# Side-chain replacements in a nanobody against DOPA 4,5-dioxygenase

The target is DOPA 4,5-dioxygenase: MILRLPGLTSPPDSRQPTPMVPQESSSFMTDPASAYHAHIYFDQDSREAALTLREQVAAAFPDLEIGRFHEREVGPHPKWSCQIAFPLEAFGTLIPWLMANRGSLTIFLHPLTGDDLADHRDLACWLGREETLKLEMFGA

The starting nanobody, numbered sequentially along its chain rather than by an antibody scheme, is: QVQLVESGGGLVQAGGSLRLSCAASGSGVRFAIRGWYRQAPGKQRELVAAITSNGRTKYADSVKGRFTLSRDNAKNTVYLQMNSLKPEDTAVYYCNVKGERSYWGQGTQVTVSS

The predicted pose of the binder on its target:
Amino acid sequence: MILRLPGLTSPPDSRQPTPMVPQESSSFMTDPASAYHAHIYFDQDSREAALTLREQVAAAFPDLEIGRFHEREVGPHPKWSCQIAFPLEAFGTLIPWLMANRGSLTIFLHPLTGDDLADHRDLACWLGREETLKLEMFGA
Amino acid sequence: QVQLVESGGGLVQAGGSLRLSCAASGSGVRFAIRGWYRQAPGKQRELVAAITSNGRTKYADSVKGRFTLSRDNAKNTVYLQMNSLKPEDTAVYYCNVKGERSYWGQGTQVTVSS
Repeated sequence: MILRLPGLTSPPDSRQPTPMVPQESSSFMTDPASAYHAHIYFDQDSREAALTLREQVAAAFPDLEIGRFHEREVGPHPKWSCQIAFPLEAFGTLIPWLMANRGSLTIFLHPLTGDDLADHRDLACWLGREETLKLEMFGA
Repeated sequence: QVQLVESGGGLVQAGGSLRLSCAASGSGVRFAIRGWYRQAPGKQRELVAAITSNGRTKYADSVKGRFTLSRDNAKNTVYLQMNSLKPEDTAVYYCNVKGERSYWGQGTQVTVSS
């Protein structure tokens, strides 16, 4: 299994129309995030594998928050997905477990900093094949 | 879906105190960042305070030392204790949950008379 990091494939587009202006926000970006999302990505062909992984996470980590099993694209996600919300304290246990048990499923991992665009673009991490997110909903 | 119920607003004299409450229900709230924003007439909505799932807080400079945000995870409720209130604190206060997307309450009016 090869861990993919943000920014390893291509540089950001330098042709943005205006300089970025600092926005007031509830962001905690200068501090370690207290919680994270991991999204299990799947499609029709991998649906049963994703259901199995979801059940295994629920059994192994009963104190996490596992979302709906979306058999359609929702939000910024370009595939079907299921969200796992978890605290920083679970990161060191959950992430290695996902590496070992995800099989061929992609996991999209990001912190919860309060800055949705940064969370999904700049701070994104991928277990497996990276996907292109629908970031326009965050002002990208 | 996420539902938010705000309470605790009202009219108070300068120097007084109020405590706002915001109870959240639905999926996606347990580890979310929670907060309060306010909007006075003719002004943009601004952050008042935010709290992470593990209790770290952030405050607007204008309210530091006077406002305290706290979180009761058993009730999925956040509280904004507002002390030493000033007329410039007059606004509609909105609670916020930053889950899968942002959810907002209906707003509760806080009016501080001189």

All structures and binding outcomes here are computed predictions, not measurements.

1. N54D, in CDR2, leaves predicted binding about the same. Asparagine and aspartate are close in size and shape, and both rest against target S34, so the added charge finds no new partner. The starting design remains the incumbent.

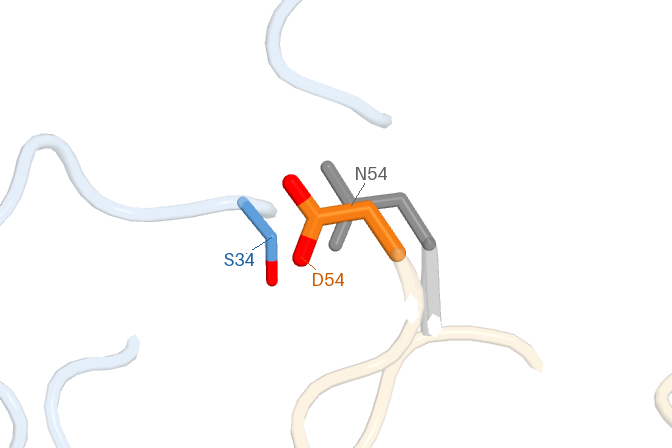
N54D beside target S34, with the old side chain in gray, the new one in orange and the target in blue. Here and below, any dashes link polar atoms that lie close in one sampled model; only those that persist from model to model count as bonds in the text.

2. E100D/R101E/S102N, in CDR3, is predicted to improve binding. Binder E100 only grazed the target, and R101 had no lasting partner. The nanobody now settles differently: D100 lies against target G67 and Q83, forms a salt bridge with R68, and hydrogen-bonds to the R68 backbone and, through its own backbone, to H70. E101 pairs with target R68 and R72 and leans on H70, while position 102 stays unengaged. Elsewhere, binder I33 moves from target T113 to L112, and N54 gains a hydrogen bond to target S34. Acidic side chains plausibly suit this arginine-bearing target loop, although the mutant cannot apportion credit among its replacements. It becomes the incumbent.

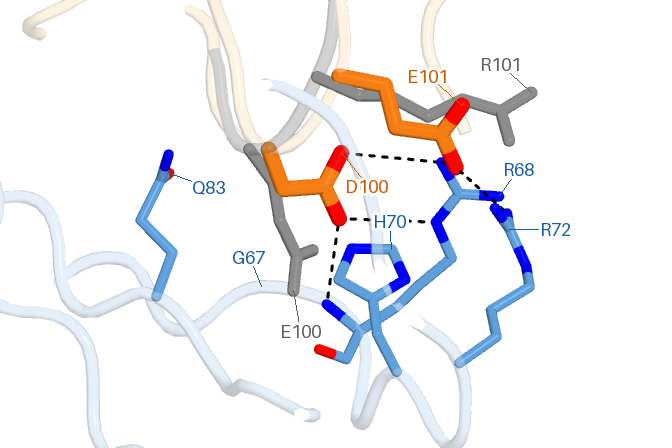
E100D and R101E near target G67, R68, H70, R72 and Q83, with the old binder laid onto the new pose.

3. D100P is strongly disfavored by the calculation. No reliable binding arrangement emerges, so there are no new contacts to read. Proline lacks both the carboxylate that paired with target R68 and a backbone NH, and it restricts the shape of the loop. Any of these could matter, and the incumbent keeps D100.

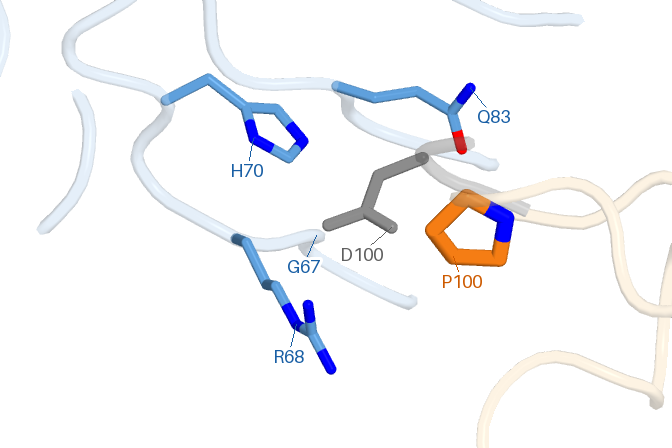
D100P with target G67, R68, H70 and Q83.

4. With D100L, the modelled interaction gets much weaker. In an altered pose, leucine lies along target E65, I66 and G67, and its backbone hydrogen-bonds to Q83, but the links from this position to R68 and H70 disappear. Binder E101 also loses target H70 and R72, and binder Y103 loses its hydrogen bond to R68. Nonpolar contact appears to be a poor substitute for this polar network, and the mutant is dropped.

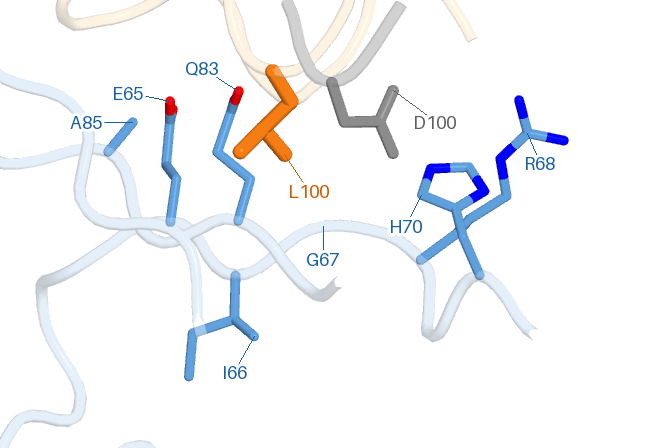
D100L among target E65, I66, G67, R68, H70, Q83 and A85.

5. D100E, which restores the starting residue, is predicted to diminish binding sharply. Glutamate hydrogen-bonds to target H70 and touches Q83, but makes no salt bridge with R68. The nanobody repositions, and its E101 loses R68 and H70 as well. Since the charge is unchanged, the likely problem is the extra methylene, which places the carboxylate differently. Aspartate stays, and it evidently matters in its own right among the CDR3 replacements.

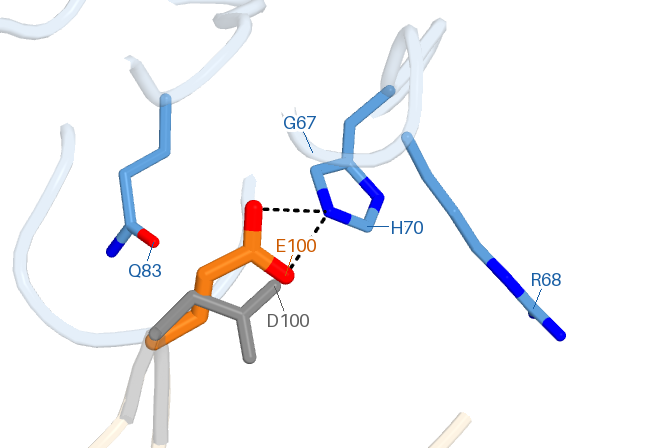
D100E near target G67, R68, H70 and Q83, with the old binder laid onto the new pose.

6. R56F/D100G/E101Y is predicted to impair binding severely. The model cannot place this mutant with confidence. In the incumbent, CDR2 residue R56 forms a salt bridge with target D31, while D100 and E101 engage the target's arginines. All of these charges go at once, so no single replacement can be blamed, and none is kept.

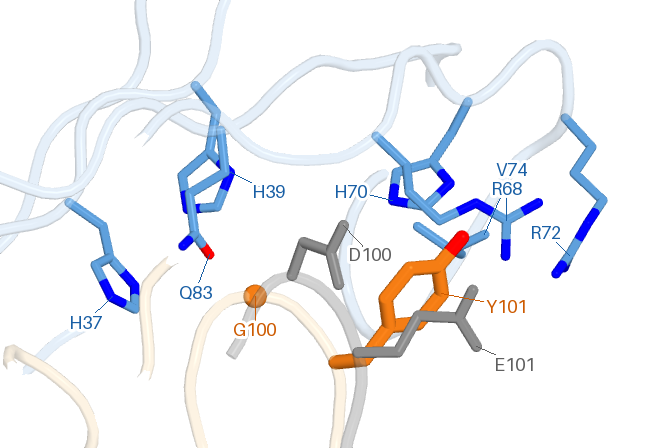
D100G and E101Y with target H37, H39, R68, H70, R72, V74 and Q83.

7. N54D, now made alongside the altered CDR3, is predicted to boost binding. Like asparagine, the aspartate touches and hydrogen-bonds to target S34. The hydrogen bond from its backbone to S34 is lost, however, as is the salt bridge between binder R56 and target D31, so the contacts do not explain the gain. A replacement that was neutral in one background can be worth testing again in another. This mutant is the new incumbent.

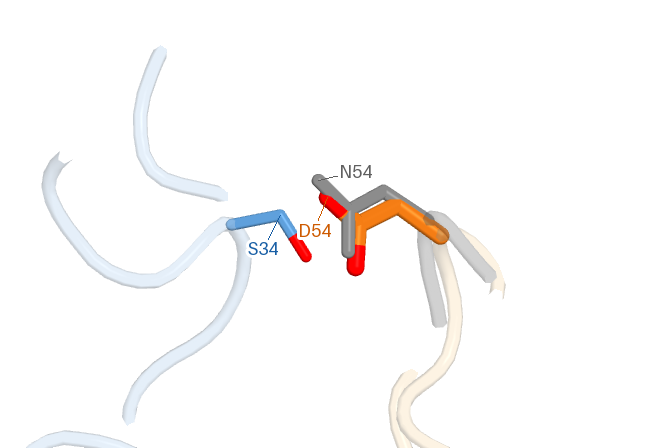
N54D next to target S34.

8. S53Y, in CDR2, makes the modelled interaction weaker. Serine hydrogen-bonds to target S34, whereas tyrosine lies against S34 and A35 without that bond. Binder D54 regains a backbone bond to S34, but in CDR3, K98 loses its close packing with target D116 and D100 loses its bond to H70. The bulky ring may disturb the fit well beyond its own position. S53 is retained.

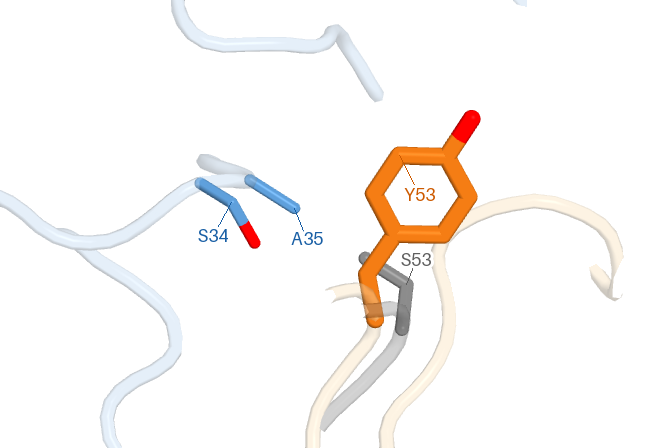
S53Y with target S34 and A35.

9. The calculation disfavors F31L/T52G/R56D. In CDR1, leucine keeps the contacts of F31 with target A85, F86 and P87, and trades E65 for A35. In CDR2, G52 gives up threonine's contact with target T113, and D56 gives up arginine's hydrogen bond to the backbone of target P32. Those CDR2 losses could account for the result, but the smaller side chain at 31 may also contribute. The incumbent stands.

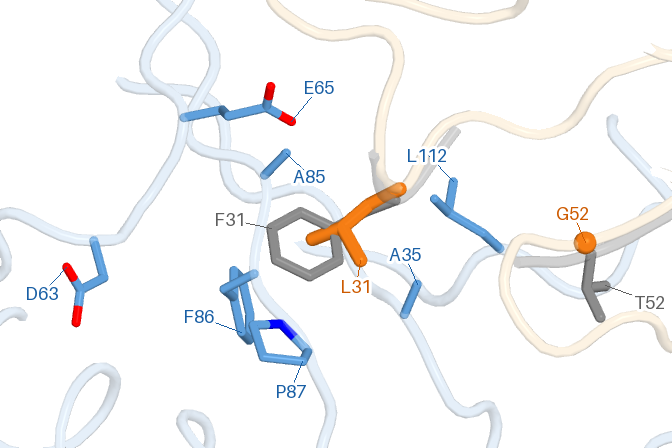
F31L and T52G with target A35, D63, E65, A85, F86, P87 and L112.

10. D100N is predicted to diminish binding greatly. The complex no longer takes on a dependable arrangement. Asparagine has nearly the shape of aspartate and can still hydrogen-bond, but it cannot form a salt bridge with target R68. Together with the glutamate mutant, this suggests that position 100 needs both the negative charge and the short reach. Aspartate is kept.

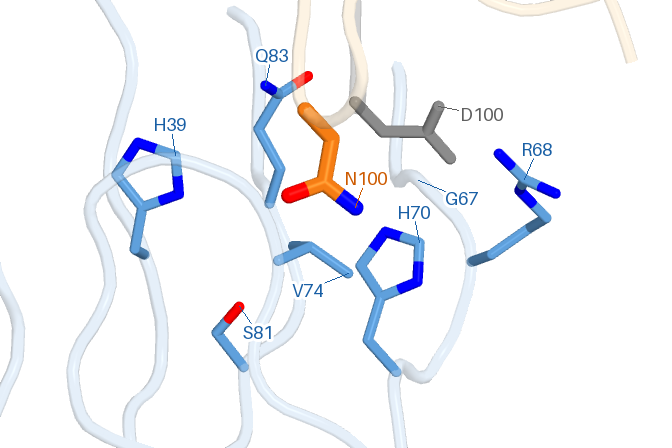
D100N near target H39, G67, R68, H70, V74, S81 and Q83, with the mutant laid onto the incumbent's pose.

11. After E101A, the modelled interaction is far weaker. Glutamate bridged target R68 and R72 and rested on H70, while alanine makes no persistent contact. The nanobody moves, and a new contact between its F31 and target A35 does not compensate. This single replacement supports a role for the second CDR3 carboxylate, and E101 stays.

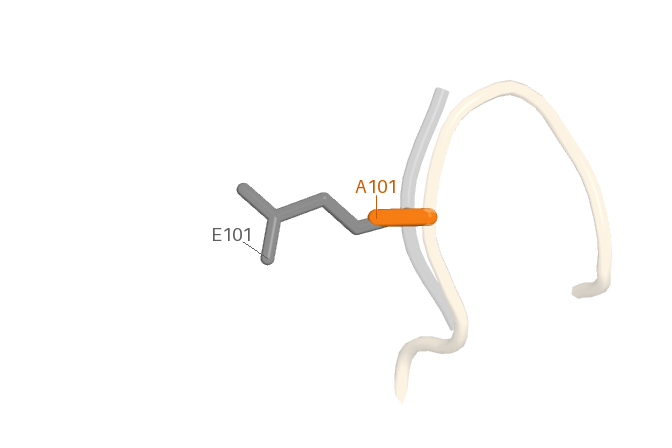
E101A with the old binder laid onto the new pose and no target residue near enough to be drawn.

12. R30E/I33V/Y103K is heavily disfavored by the calculation. No trustworthy complex is found. In the incumbent, CDR1 residue R30 hydrogen-bonds to the backbone of target D63 and, through its own backbone, to E65. Binder I33 touches target L112, and Y103, at the end of CDR3, bonds to target R68. The mutant could put an acid near acids and a lysine near an arginine, while trimming a nonpolar contact. These effects cannot be separated, and it is set aside.

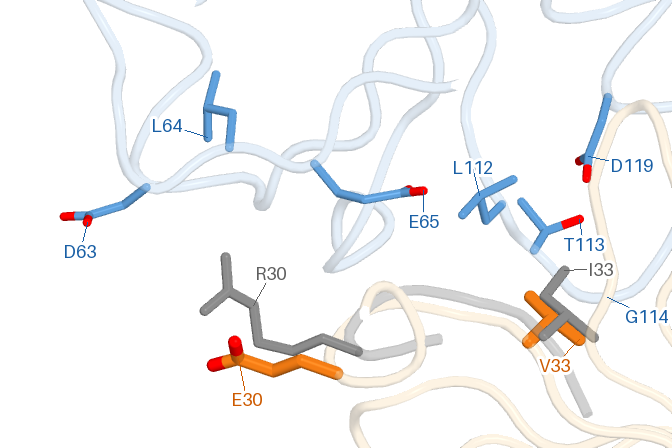
I33V and R30E with target D63, L64, E65, L112, T113, G114 and D119.

13. G28P/K98N/D100S is predicted to impair binding badly. Its placement on the target is too uncertain to interpret. G28, in CDR1, only brushed target E65, but the other replacements remove the charges that paired binder K98 with target D116 and binder D100 with target R68. Given the earlier mutants, losing D100 might be enough, so little is learned about positions 28 and 98. The incumbent is unchanged.

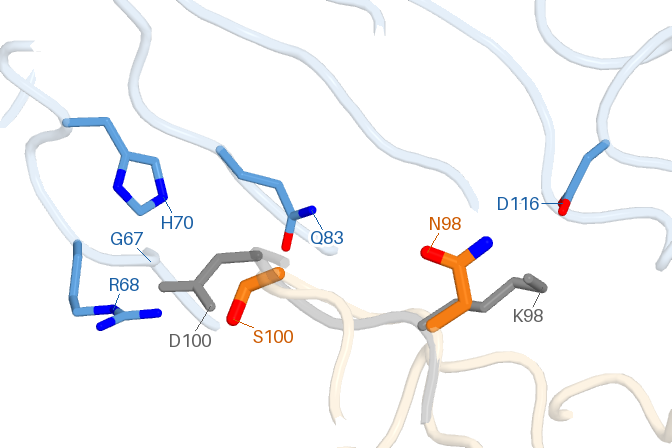
D100S and K98N near target G67, R68, H70, Q83 and D116, with the mutant laid onto the incumbent's pose.

14. R30H/T52H/D100H brings a steep fall in predicted binding. The model finds no convincing way to dock it. Histidine is shorter than the arginine that reached the backbone of target D63, bulkier than the threonine against target T113, and lacks the negative charge that met target R68. The individual costs are unknown, and none of these replacements is carried forward.

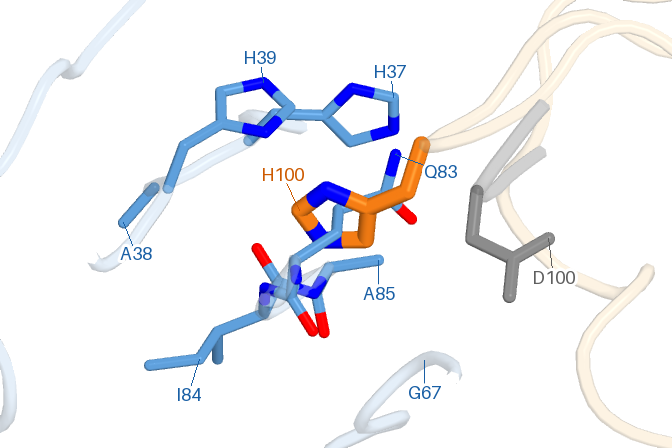
D100H near target H37, A38, H39, G67, Q83, I84 and A85, with the mutant laid onto the incumbent's pose.

15. I33Y, in CDR1, makes the modelled interaction much weaker. Tyrosine keeps isoleucine's contact with target L112, adds G114, and hydrogen-bonds to D119 and the backbone of T113 and G114. Yet the nanobody sits differently: its T52 leaves target T113, its K98 loses packing with D116, and its D100 loses the salt bridge to R68. The larger ring seems to gain local contacts at the expense of the overall fit. I33 remains.

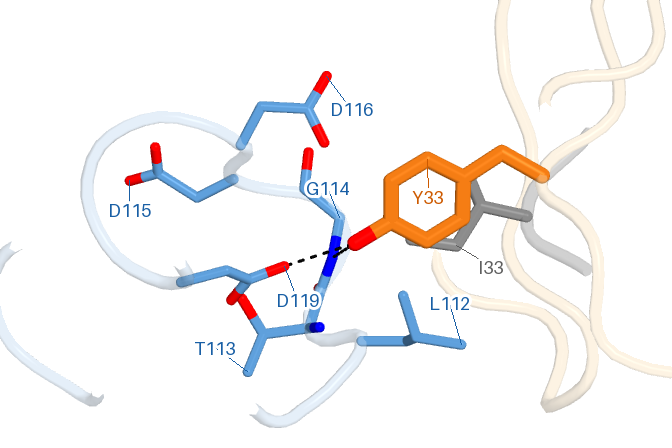
I33Y among target L112, T113, G114, D115, D116 and D119.

16. The calculation strongly disfavors R30E/I33S/Y103D. It yields no credible bound structure. Glutamate at 30 would again face target D63 and E65, and serine offers little nonpolar surface to target L112. Aspartate at 103 might in principle suit target R68, but any such benefit is hidden in this combination. The mutant is discarded.

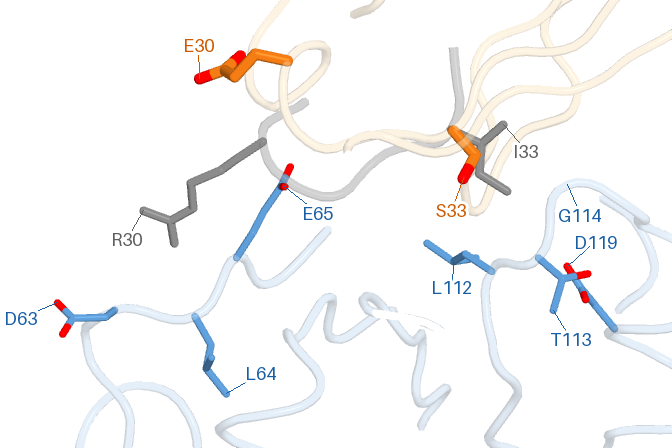
I33S and R30E with target D63, L64, E65, L112, T113, G114 and D119.

17. G28L/D100T/Y103R is predicted to diminish binding drastically. The binding mode is left unresolved. Leucine adds bulk where glycine hardly met the target, threonine removes the carboxylate that paired with target R68, and arginine at 103 could repel that same residue. The result fits the other mutants at position 100 without isolating a cause, and the incumbent holds.

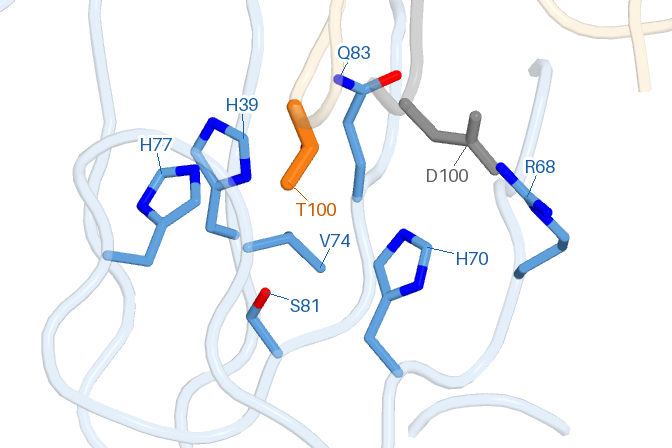
D100T near target H39, R68, H70, V74, H77, S81 and Q83, with the mutant laid onto the incumbent's pose.

The best design overall is mutant 7, which carries N54D/E100D/R101E/S102N. Its predicted binding is far better than that of the starting nanobody, although the modelled interface is only moderately confident.

Its sequence is: QVQLVESGGGLVQAGGSLRLSCAASGSGVRFAIRGWYRQAPGKQRELVAAITSDGRTKYADSVKGRFTLSRDNAKNTVYLQMNSLKPEDTAVYYCNVKGDENYWGQGTQVTVSS

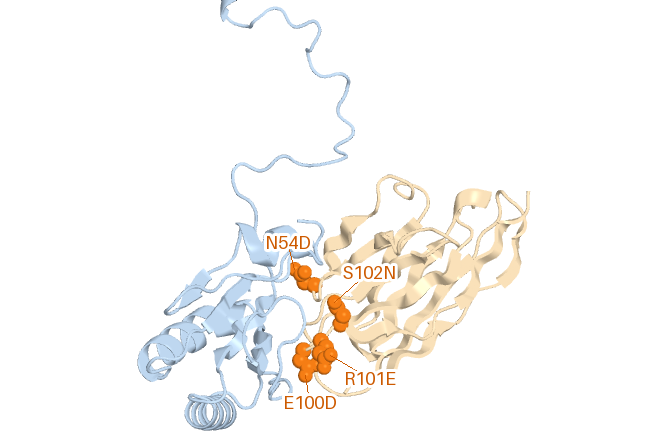
The whole final complex, with the target in pale blue, the binder in pale orange and the side chains that differ from the start as orange spheres.

Against this target, the predictions favor above all an acidic CDR3 facing the loop that carries R68, H70 and R72. Binder position 100 calls for aspartate, with both its charge and its length, and glutamate at 101 reaches both arginines. Around this core, binder Q1 and Y103 hydrogen-bond to target R68, the backbone of binder G99 bonds to target Q83, and binder K98 pairs with target D116. N102 makes no lasting contact and has no demonstrated role.

In CDR2, the predictions favor small polar residues beside target S34: serine at 53 and, with this CDR3, aspartate at 54. In CDR1, they prefer the compact, nonpolar I33 to tyrosine against target L112. The final model also places binder F31 against target A85, F86 and P87, R30 by D63 and E65, T52 against T113, and R56 at the P32 backbone. These residues are reasonable to keep, though they were replaced only in combinations. The calculations argue against lengthening or neutralizing D100, removing the E101 carboxylate, and putting a bulky tyrosine at 33 or 53, even where it makes new contacts of its own.